Student: The target is SsgD from Streptomyces: MLRTVEQSIPAHLVNGTPPIASMTVRLVYTADDPLAVRMTFPAAASLHGSSVTWVFARDLLDSGLRAPSGRGDVRIRPCGRTRTTVELRSPQGVALLRFATGRLRHFLLHSYTAVPADLESRALGIDAALAALLPGARDTQE

The starting nanobody is: QVQLQESGGGLVQPGGSLRLSCAASGTTFSFFGTGWYRQAPGKERELVASIDLATGPKYAESVEGRFTISRDNVKNTLYLQMNSLKPEDTAMYYCRDAISGSWGQGTQVTVSS

This is the structural model for those sequences.
């Protein structure tokens, strides 16, 4: 049984025209946290050499491939027919990342093999019951 | 091509202050991870302060409490406020954006009595 889906996807950092740089980000979905997607940036994207993970809703990613979605720290929208823009916001600034939509869709489809959308509630119910009995630990390896 | 222009260096007495500025030309800063490096004569270039989109400011131990990094997203400018300067802070200072990887010409800071 596949509980974790991982995919490394090229991202282009949009900073004017043309984009300044590209990097490979790692997307992770796990059945233990069925509503969330984790996007991890390589250590090379930080001057301190630490990788950074952004967490956002799987439904946000899915909706964002079709129409502008999100109003918080992560906003996702189509960019033409083949690209998707992911906007990351913090008090420190805003980063715009562009991905091939097909790659993001492929990741989503794989994540649905782990936990189908209609079964997210069952997975959450199991996690809630376990959390009531044990302290939750949602640390990902790496 | 991204060009980074540092400014604000100079000669200052120990205990003095300087504010360095860094502006990008030709394109905007990524602001994904940006920071200040310094290179003293005969030494390797070292990171002294950085600011990360996700985690905010970080400092080398040798400057913690004395230097403050900040950025102005409207002006597309990175700053380094340097207080309580010591002779050991004498170096050429460079700004860098983690993604672009380019180095500017730097700005000299000299701290001497």
């Amino acid at each position: 049984m596949l509980r974790t889906v991982e995919q490394s996807i090229p991202a282009h950092l949009v900073n004017g025209t043309p984009p300044i740089a590209s990097m490979t980000v790692r997307l992770v979905y796990t059945a233990d946290d069925p509503l969330a997607v984790r996007m991890t940036f390589p250590a090379a994207a930080s001057l301190h050499g630490s990788s950074v993970t952004w967490v956002f809703a799987r439904d946000l990613l899915d909706s964002g491939l079709r129409a502008p979605s999100g109003r918080g720290d992560v906003r996702i929208r189509p960019c033409g027919r083949t690209r998707t823009t992911v906007e990351l916001r913090s008090p420190q600034g805003v980063a715009l990342l562009r991905f091939a939509t097909g790659r993001l869709r492929h990741f989503l489809l794989h994540s649905y093999t782990a936990v189908p959308a209609d079964l997210e509630s069952r997975a959450l119910g199991i996690d809630a019951a376990l959390a009531a009995l044990l302290p939750g630990a949602r640390d990902t390896q790496e | 091509q991204v060009q980074l222009q540092e400014s604000g260096g100079g000669l200052v007495q120990p205990g003095g202050s300087l504010r360095l500025s860094c502006a990008a030309s030709g394109t905007t800063f990524s602001f994904f991870g940006t920071g200040w490096y310094r290179q003293a004569p005969g030494k390797e270039r070292e990171l002294v302060a950085s600011i990360d989109l996700a985690t905010g400011p970080k400092y080398a131990e040798s400057v913690e409490g004395r230097f403050t990094i900040s950025r102005d997203n409207v002006k597309n400018t990175l700053y380094l406020q340097m207080n309580s300067l010591k002779p050991e802070d004498t170096a050429m200072y460079y700004c860098r954006d983690a993604i672009s990887g380019s180095w500017g010409q730097g700005t000299q800071v000299t701290v001497s009595s």

Tutor: All structures and binding effects here are computed predictions, not measurements.

Student: Numbering each chain sequentially, binder Gly56 in CDR2 only grazes target Gln92. Is the Gly56 to Arg mutant worse at binding than the starting design?

Tutor: Yes, it is predicted to be far worse, so Gly56 stays. No reliable complex emerges. Perhaps arginine has no room, or the loop needs a bend that glycine makes easily.

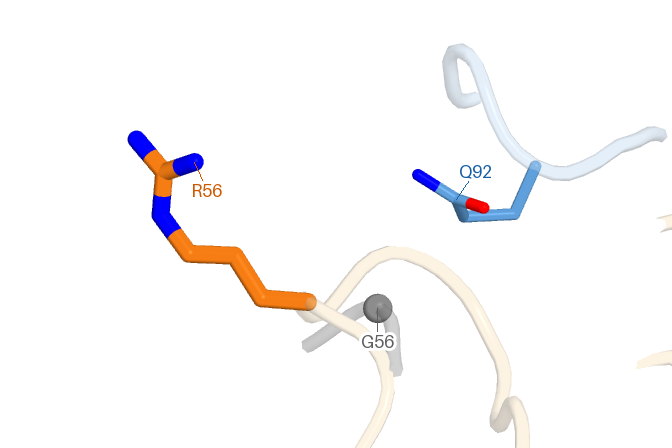
Gly56 to Arg is laid onto the earlier pose near target Gln92, with the old residue gray, the new one orange and the target blue. Throughout, dashed lines are the polar contacts of just the one model drawn; only those that persist from model to model count as bonds in the text.

Student: Binder Gly33 in CDR1 brushes target Ala45 and Leu47, and binder Pro57 in CDR2 brushes target Gln92. I'm curious whether Gly33 to Ala with Pro57 to Ile holds the target more firmly.

Tutor: Yes, more firmly in the prediction, and both mutations carry forward. Ala33 rests against target Ser46, while Ile57 still only skims Gln92. Binder Leu53 gains target Ala95, though binder Thr27 and Ser50 lose their packing on target Ile20 and Leu47, respectively. Alanine's methyl may fill a small gap, but neither mutation can be credited alone.

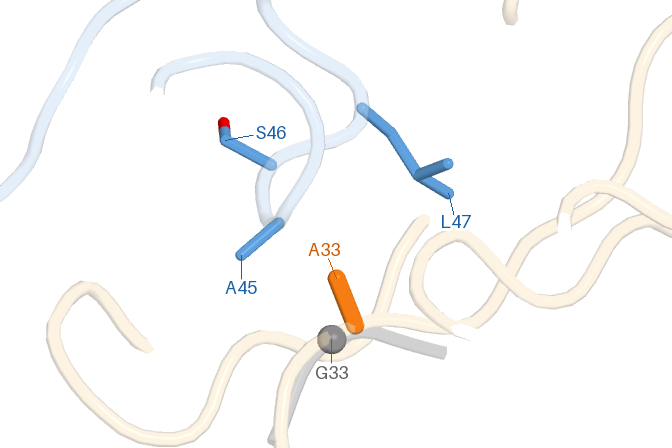
Gly33 to Ala is shown with target Ala45, Ser46 and Leu47.

Student: In CDR1, binder Phe32 sits against target Leu13, Phe41, Ala45 and Ala95, while binder Gly35 just reaches target Leu47. Does Phe32 to Trp with Gly35 to Glu make a poorer binder than the best design so far?

Tutor: Yes, a far poorer one is predicted, with no dependable pose. Tryptophan may overfill the hydrophobic patch, or glutamate may bury a charge. The pair doesn't tell us which.

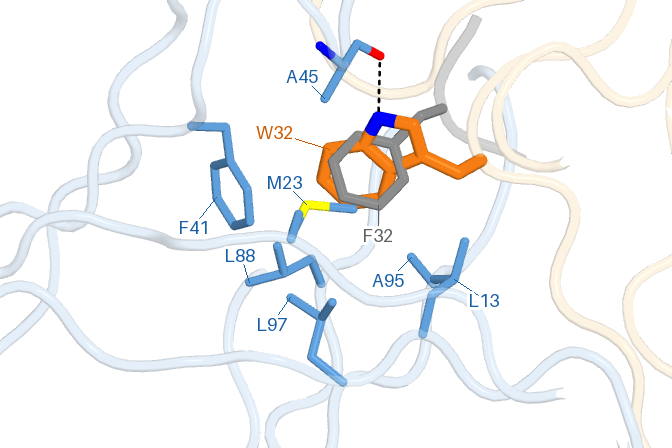
Phe32 to Trp appears among target residues including Leu13, Phe41, Ala45 and Ala95.

Student: Binder Ala54 in CDR2 contacts target Val52 and Trp54, and binder Ile99 in CDR3 contacts target Ala45. Ala54 to Ser with Ile99 to Arg: good idea or bad idea for binding?

Tutor: Bad idea; predicted binding drops sharply, and the nanobody has no convincing placement. Both mutations put polar groups against largely nonpolar surfaces, so either could pay to shed water without finding a partner.

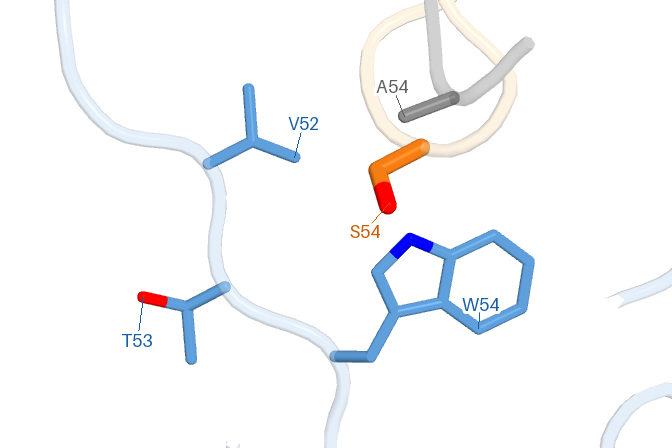
Ala54 to Ser is drawn beside target Val52, Thr53 and Trp54.

Student: Take binder Phe32 alone, on its patch of target Leu13, Phe41, Ala45 and Ala95. Is Phe32 to Arg an improvement over the best design so far?

Tutor: No, it is computed to be a large step backward. The nanobody sits differently, and Arg32 makes only glancing contact with target Met23 and Ala44. A charged side chain probably cannot replace the ring on this greasy surface.

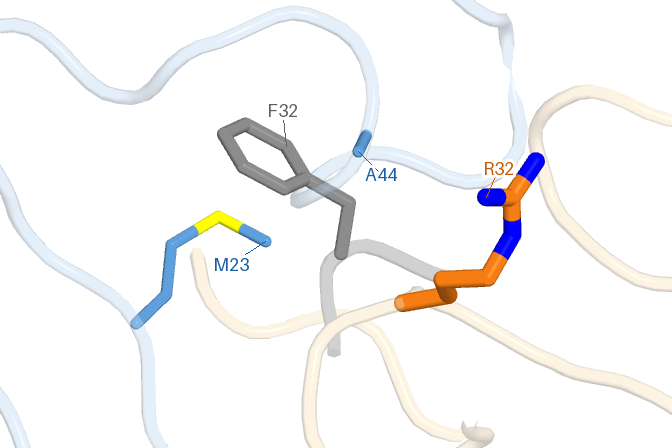
Phe32 to Arg is shown near target Met23 and Ala44, with the earlier binder laid onto the new pose.

Student: Binder Gly35 lightly touches target Leu47. Is the Gly35 to Pro mutant worse at binding?

Tutor: Yes, much worse by prediction, with no trustworthy complex. Losing so faint a contact hardly explains that. Proline restricts the backbone and lacks an amide hydrogen, so it may disturb the nanobody's own strand.

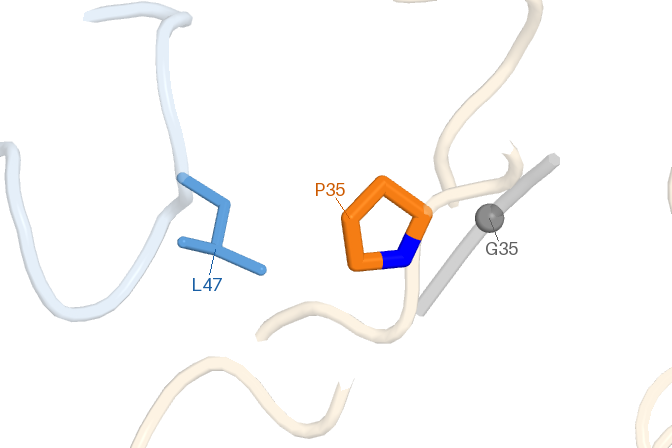
Gly35 to Pro appears beside target Leu47.

Student: Binder Phe29 in CDR1 scarcely meets target Ile20. I wonder whether Phe29 to Gly leaves the target more firmly bound.

Tutor: Yes, a firmer hold is expected, and this becomes the best design so far. Gly29 only brushes target Val94, but its neighbours engage. Binder Ser30 hydrogen-bonds to the backbone of target Leu96, while binder Phe31 leans on target Gln92 and forms a backbone-to-backbone hydrogen bond with target Val94. Glycine probably lets CDR1 settle along that target strand.

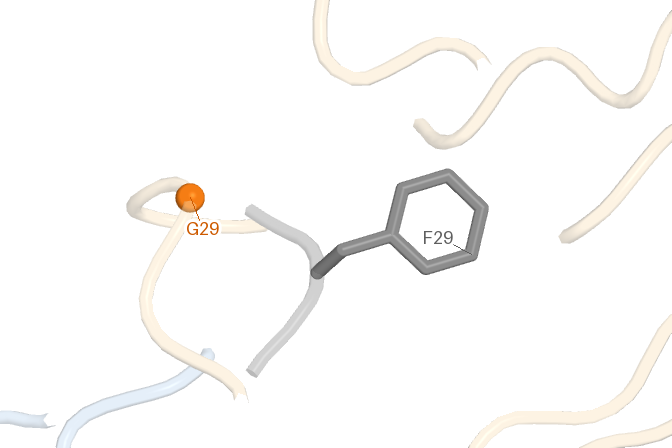
Phe29 to Gly is shown with the earlier binder laid onto the new pose and no target residue close enough to draw.

Student: Binder Ala98 in CDR3 lies against target Leu47. Is the Ala98 to Leu mutant a poorer binder?

Tutor: Yes, far poorer as modelled, and no clear pose remains. Both side chains are hydrophobic, so size is the likely problem: alanine may already fill the space beside this target loop.

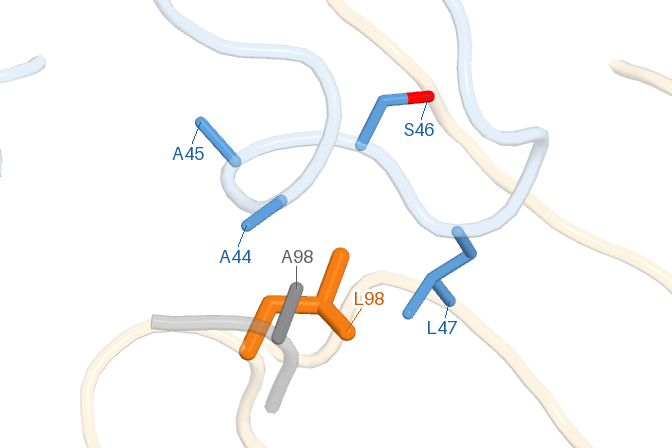
Ala98 to Leu is laid onto the earlier pose beside target Ala44, Ala45, Ser46 and Leu47.

Student: Binder Thr28 rests on target Asn15 and Gly16 and hydrogen-bonds to the target backbone at Val14 and Asn15. Binder Ser30 bonds to it at Val14 and Leu96. Thr28 to Val with Ser30 to Thr: good idea or bad?

Tutor: Bad idea; computed binding falls steeply. Val28 has no lasting contact, and Thr30 merely grazes target Asn15. Binder Phe31 loses its hold on target Gln92 and Val94, as does binder Phe32 on target Leu97. New contacts from binder Arg71 to the target's Gln92 backbone and binder Ala98 to target Ser46 don't compensate. Valine's lack of a hydroxyl or threonine's extra methyl could each upset the hydrogen-bond network.

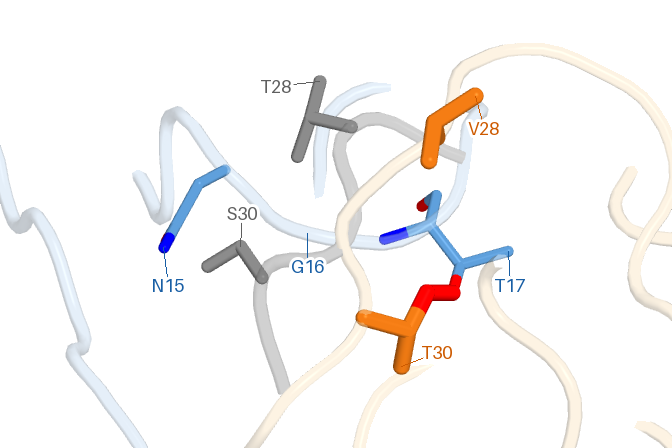
Thr28 to Val and Ser30 to Thr appear near target Asn15, Gly16 and Thr17, with the earlier binder laid onto the new pose.

Student: Binder Leu53 in CDR2 nestles among target Trp54, Leu88, Ser90, Gly93, Val94 and Ala95, and its backbone hydrogen-bonds to Ser90. Is Leu53 to Thr an improvement?

Tutor: No, the prediction is a major step backward, without a credible complex. Threonine is shorter, more polar and branched near the backbone, so it probably leaves this mostly hydrophobic pocket poorly filled.

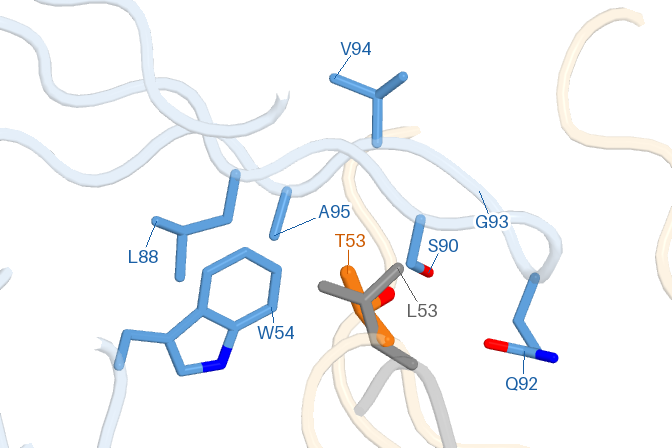
Leu53 to Thr is drawn among target residues including Trp54, Leu88, Ser90 and Ala95.

Student: Binder Ser100 in CDR3 just reaches target Ala21. Is the Ser100 to Pro mutant worse at binding than the best design so far?

Tutor: No, it is predicted to be better, and the mutation is kept. Pro100 sits against target Ala21, although binder Phe32 loses its packing with target Leu13. The ring offers a nonpolar surface to alanine's methyl and may also steady CDR3.

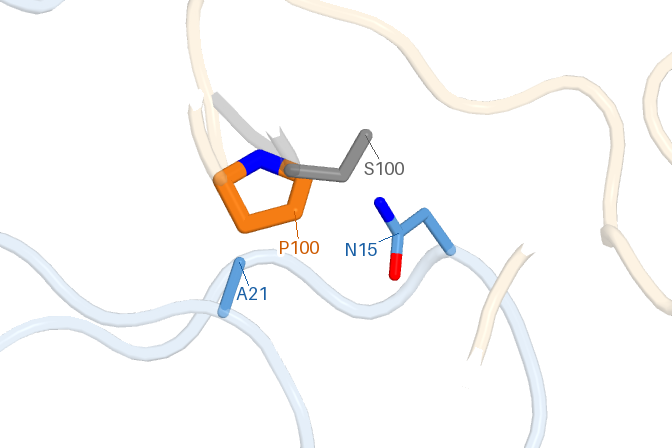
Ser100 to Pro is shown with target Asn15 and Ala21.

Student: Binder Phe31 leans on target Gln92 and pairs backbones with target Val94, while binder Leu53 fills the pocket by target Trp54 and Leu88. Would Phe31 to Trp with Leu53 to Pro grip the target more firmly?

Tutor: No, far less firmly in the prediction, with no reliable pose. Proline could spoil both the pocket packing and the backbone bond to target Ser90, but the bulkier tryptophan may contribute too.

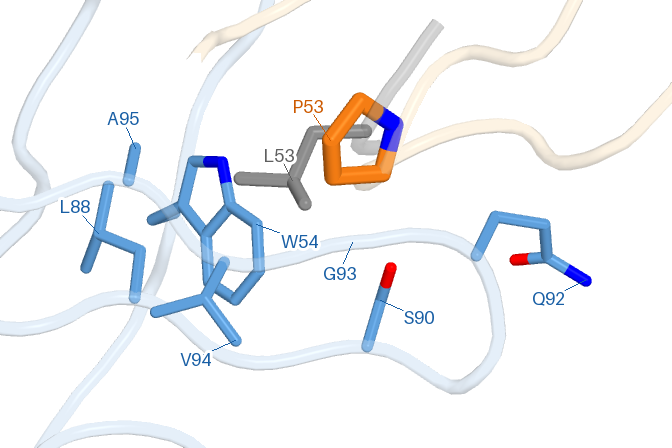
Leu53 to Pro appears among target residues including Trp54, Leu88, Ser90 and Val94.

Student: Binder Ala54 meets target Val52 and Trp54, and binder Gly56 skims target Gln92. Does Ala54 to Met with Gly56 to Asn give a poorer binder?

Tutor: Yes, a much poorer one is expected, and its placement is uncertain. Both mutations add bulk where CDR2 may have little room. That fits the earlier arginine at position 56, though the two effects here can't be separated.

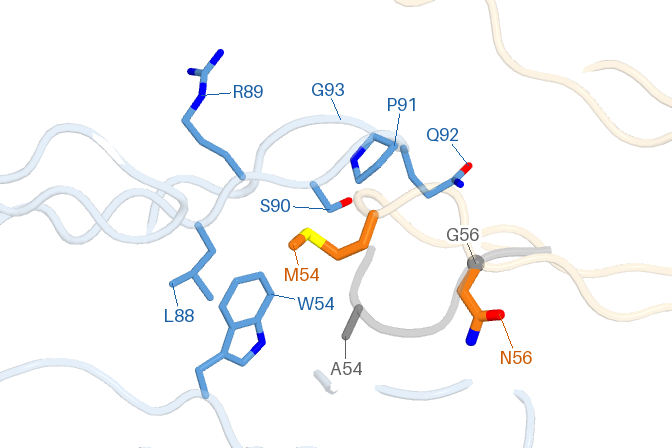
Ala54 to Met and Gly56 to Asn are laid onto the earlier pose near target Trp54 and Leu88 through Gly93.

Student: Binder Gly29 makes faint contact with target Val94. Gly29 to Val: good idea or bad for binding?

Tutor: Bad idea; modelled binding drops a long way. Val29 grazes target Asn15, and binder Phe32 regains target Leu13. However, binder Ser30 loses its bonds to target Val14 and Leu96, and binder Phe31 comes off target Gln92. Since phenylalanine also trails glycine here, the loop probably needs glycine's small size or backbone freedom.

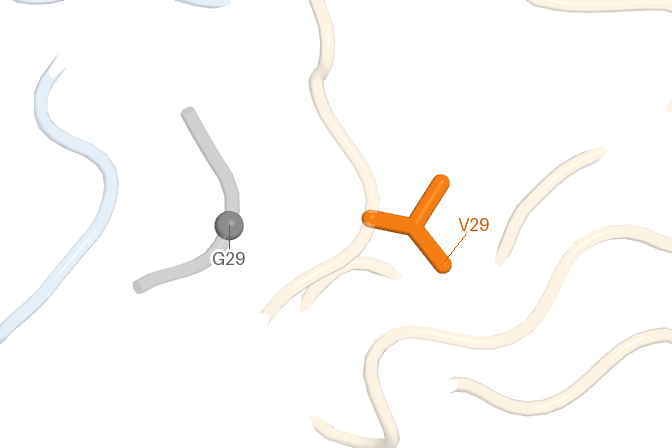
Gly29 to Val is shown with the earlier binder laid onto the new pose and no target residue near enough to draw.

Student: Binder Phe31 has its contact with target Gln92 and its backbone bond to target Val94. Is Phe31 to Leu an improvement over the best design so far?

Tutor: No, it is a predicted step backward. Leu31 only brushes target Val94 and Ala95. Binder Pro100 gains target Ile20, but binder Phe32 loses target Leu88. The flat ring may help align CDR1 with the target strand in a way leucine cannot.

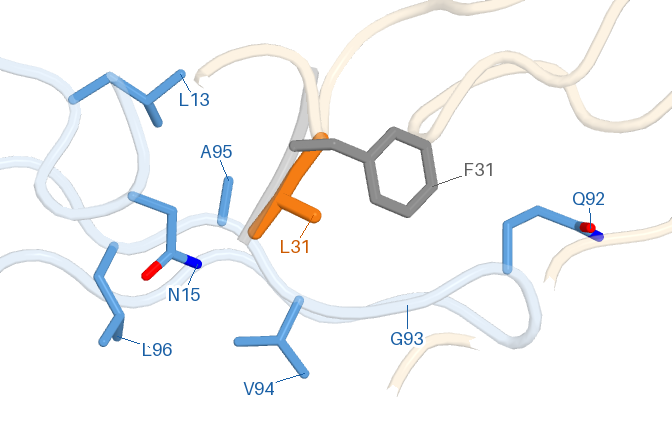
Phe31 to Leu is drawn with target Leu13, Asn15 and Gln92 through Leu96.

Student: Which design is best overall?

Tutor: The one carrying Phe29 to Gly, Gly33 to Ala, Pro57 to Ile and Ser100 to Pro. It is predicted to bind far better than the start, with a confidently modelled interface.

Its sequence is: QVQLQESGGGLVQPGGSLRLSCAASGTTGSFFATGWYRQAPGKERELVASIDLATGIKYAESVEGRFTISRDNVKNTLYLQMNSLKPEDTAMYYCRDAIPGSWGQGTQVTVSS

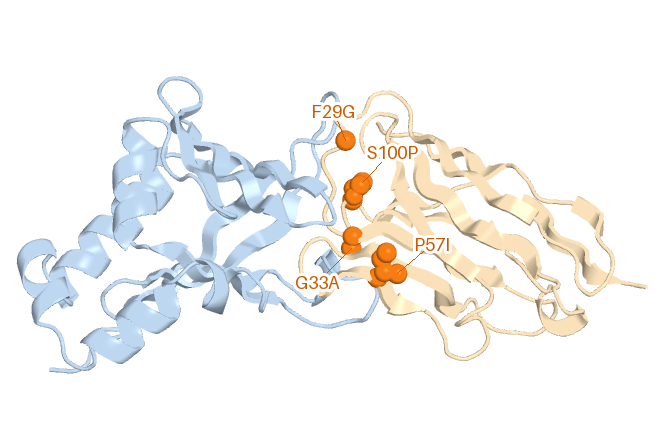
The whole final complex shows the target in pale blue and the binder in pale orange, with side chains that differ from the start as orange spheres.

Student: What does this target want from a binder?

Tutor: The predictions favor well-fitted hydrophobic side chains. Binder Phe32 covers target Phe41, Ala45, Leu88 and Ala95, and binder Leu53 fills the pocket by target Trp54 and Leu88. Binder Ile99 meets target Leu13, Ala21, Met23 and Ala45, with binder Pro100 also on Ala21.

They also favor a CDR1 that hydrogen-bonds to the target backbone, with hydroxyls at binder positions 28 and 30, phenylalanine at 31 and a flexible glycine at 29. Small residues suit binder positions 33, 35, 54, 56 and 98, although 33 and 54 change only in paired mutants.

They argue against charge at binder position 32, a short polar residue at 53, proline at 35 and added bulk at 29, 56 or 98. A residue with little target contact may still be shaping the loop that makes the contacts.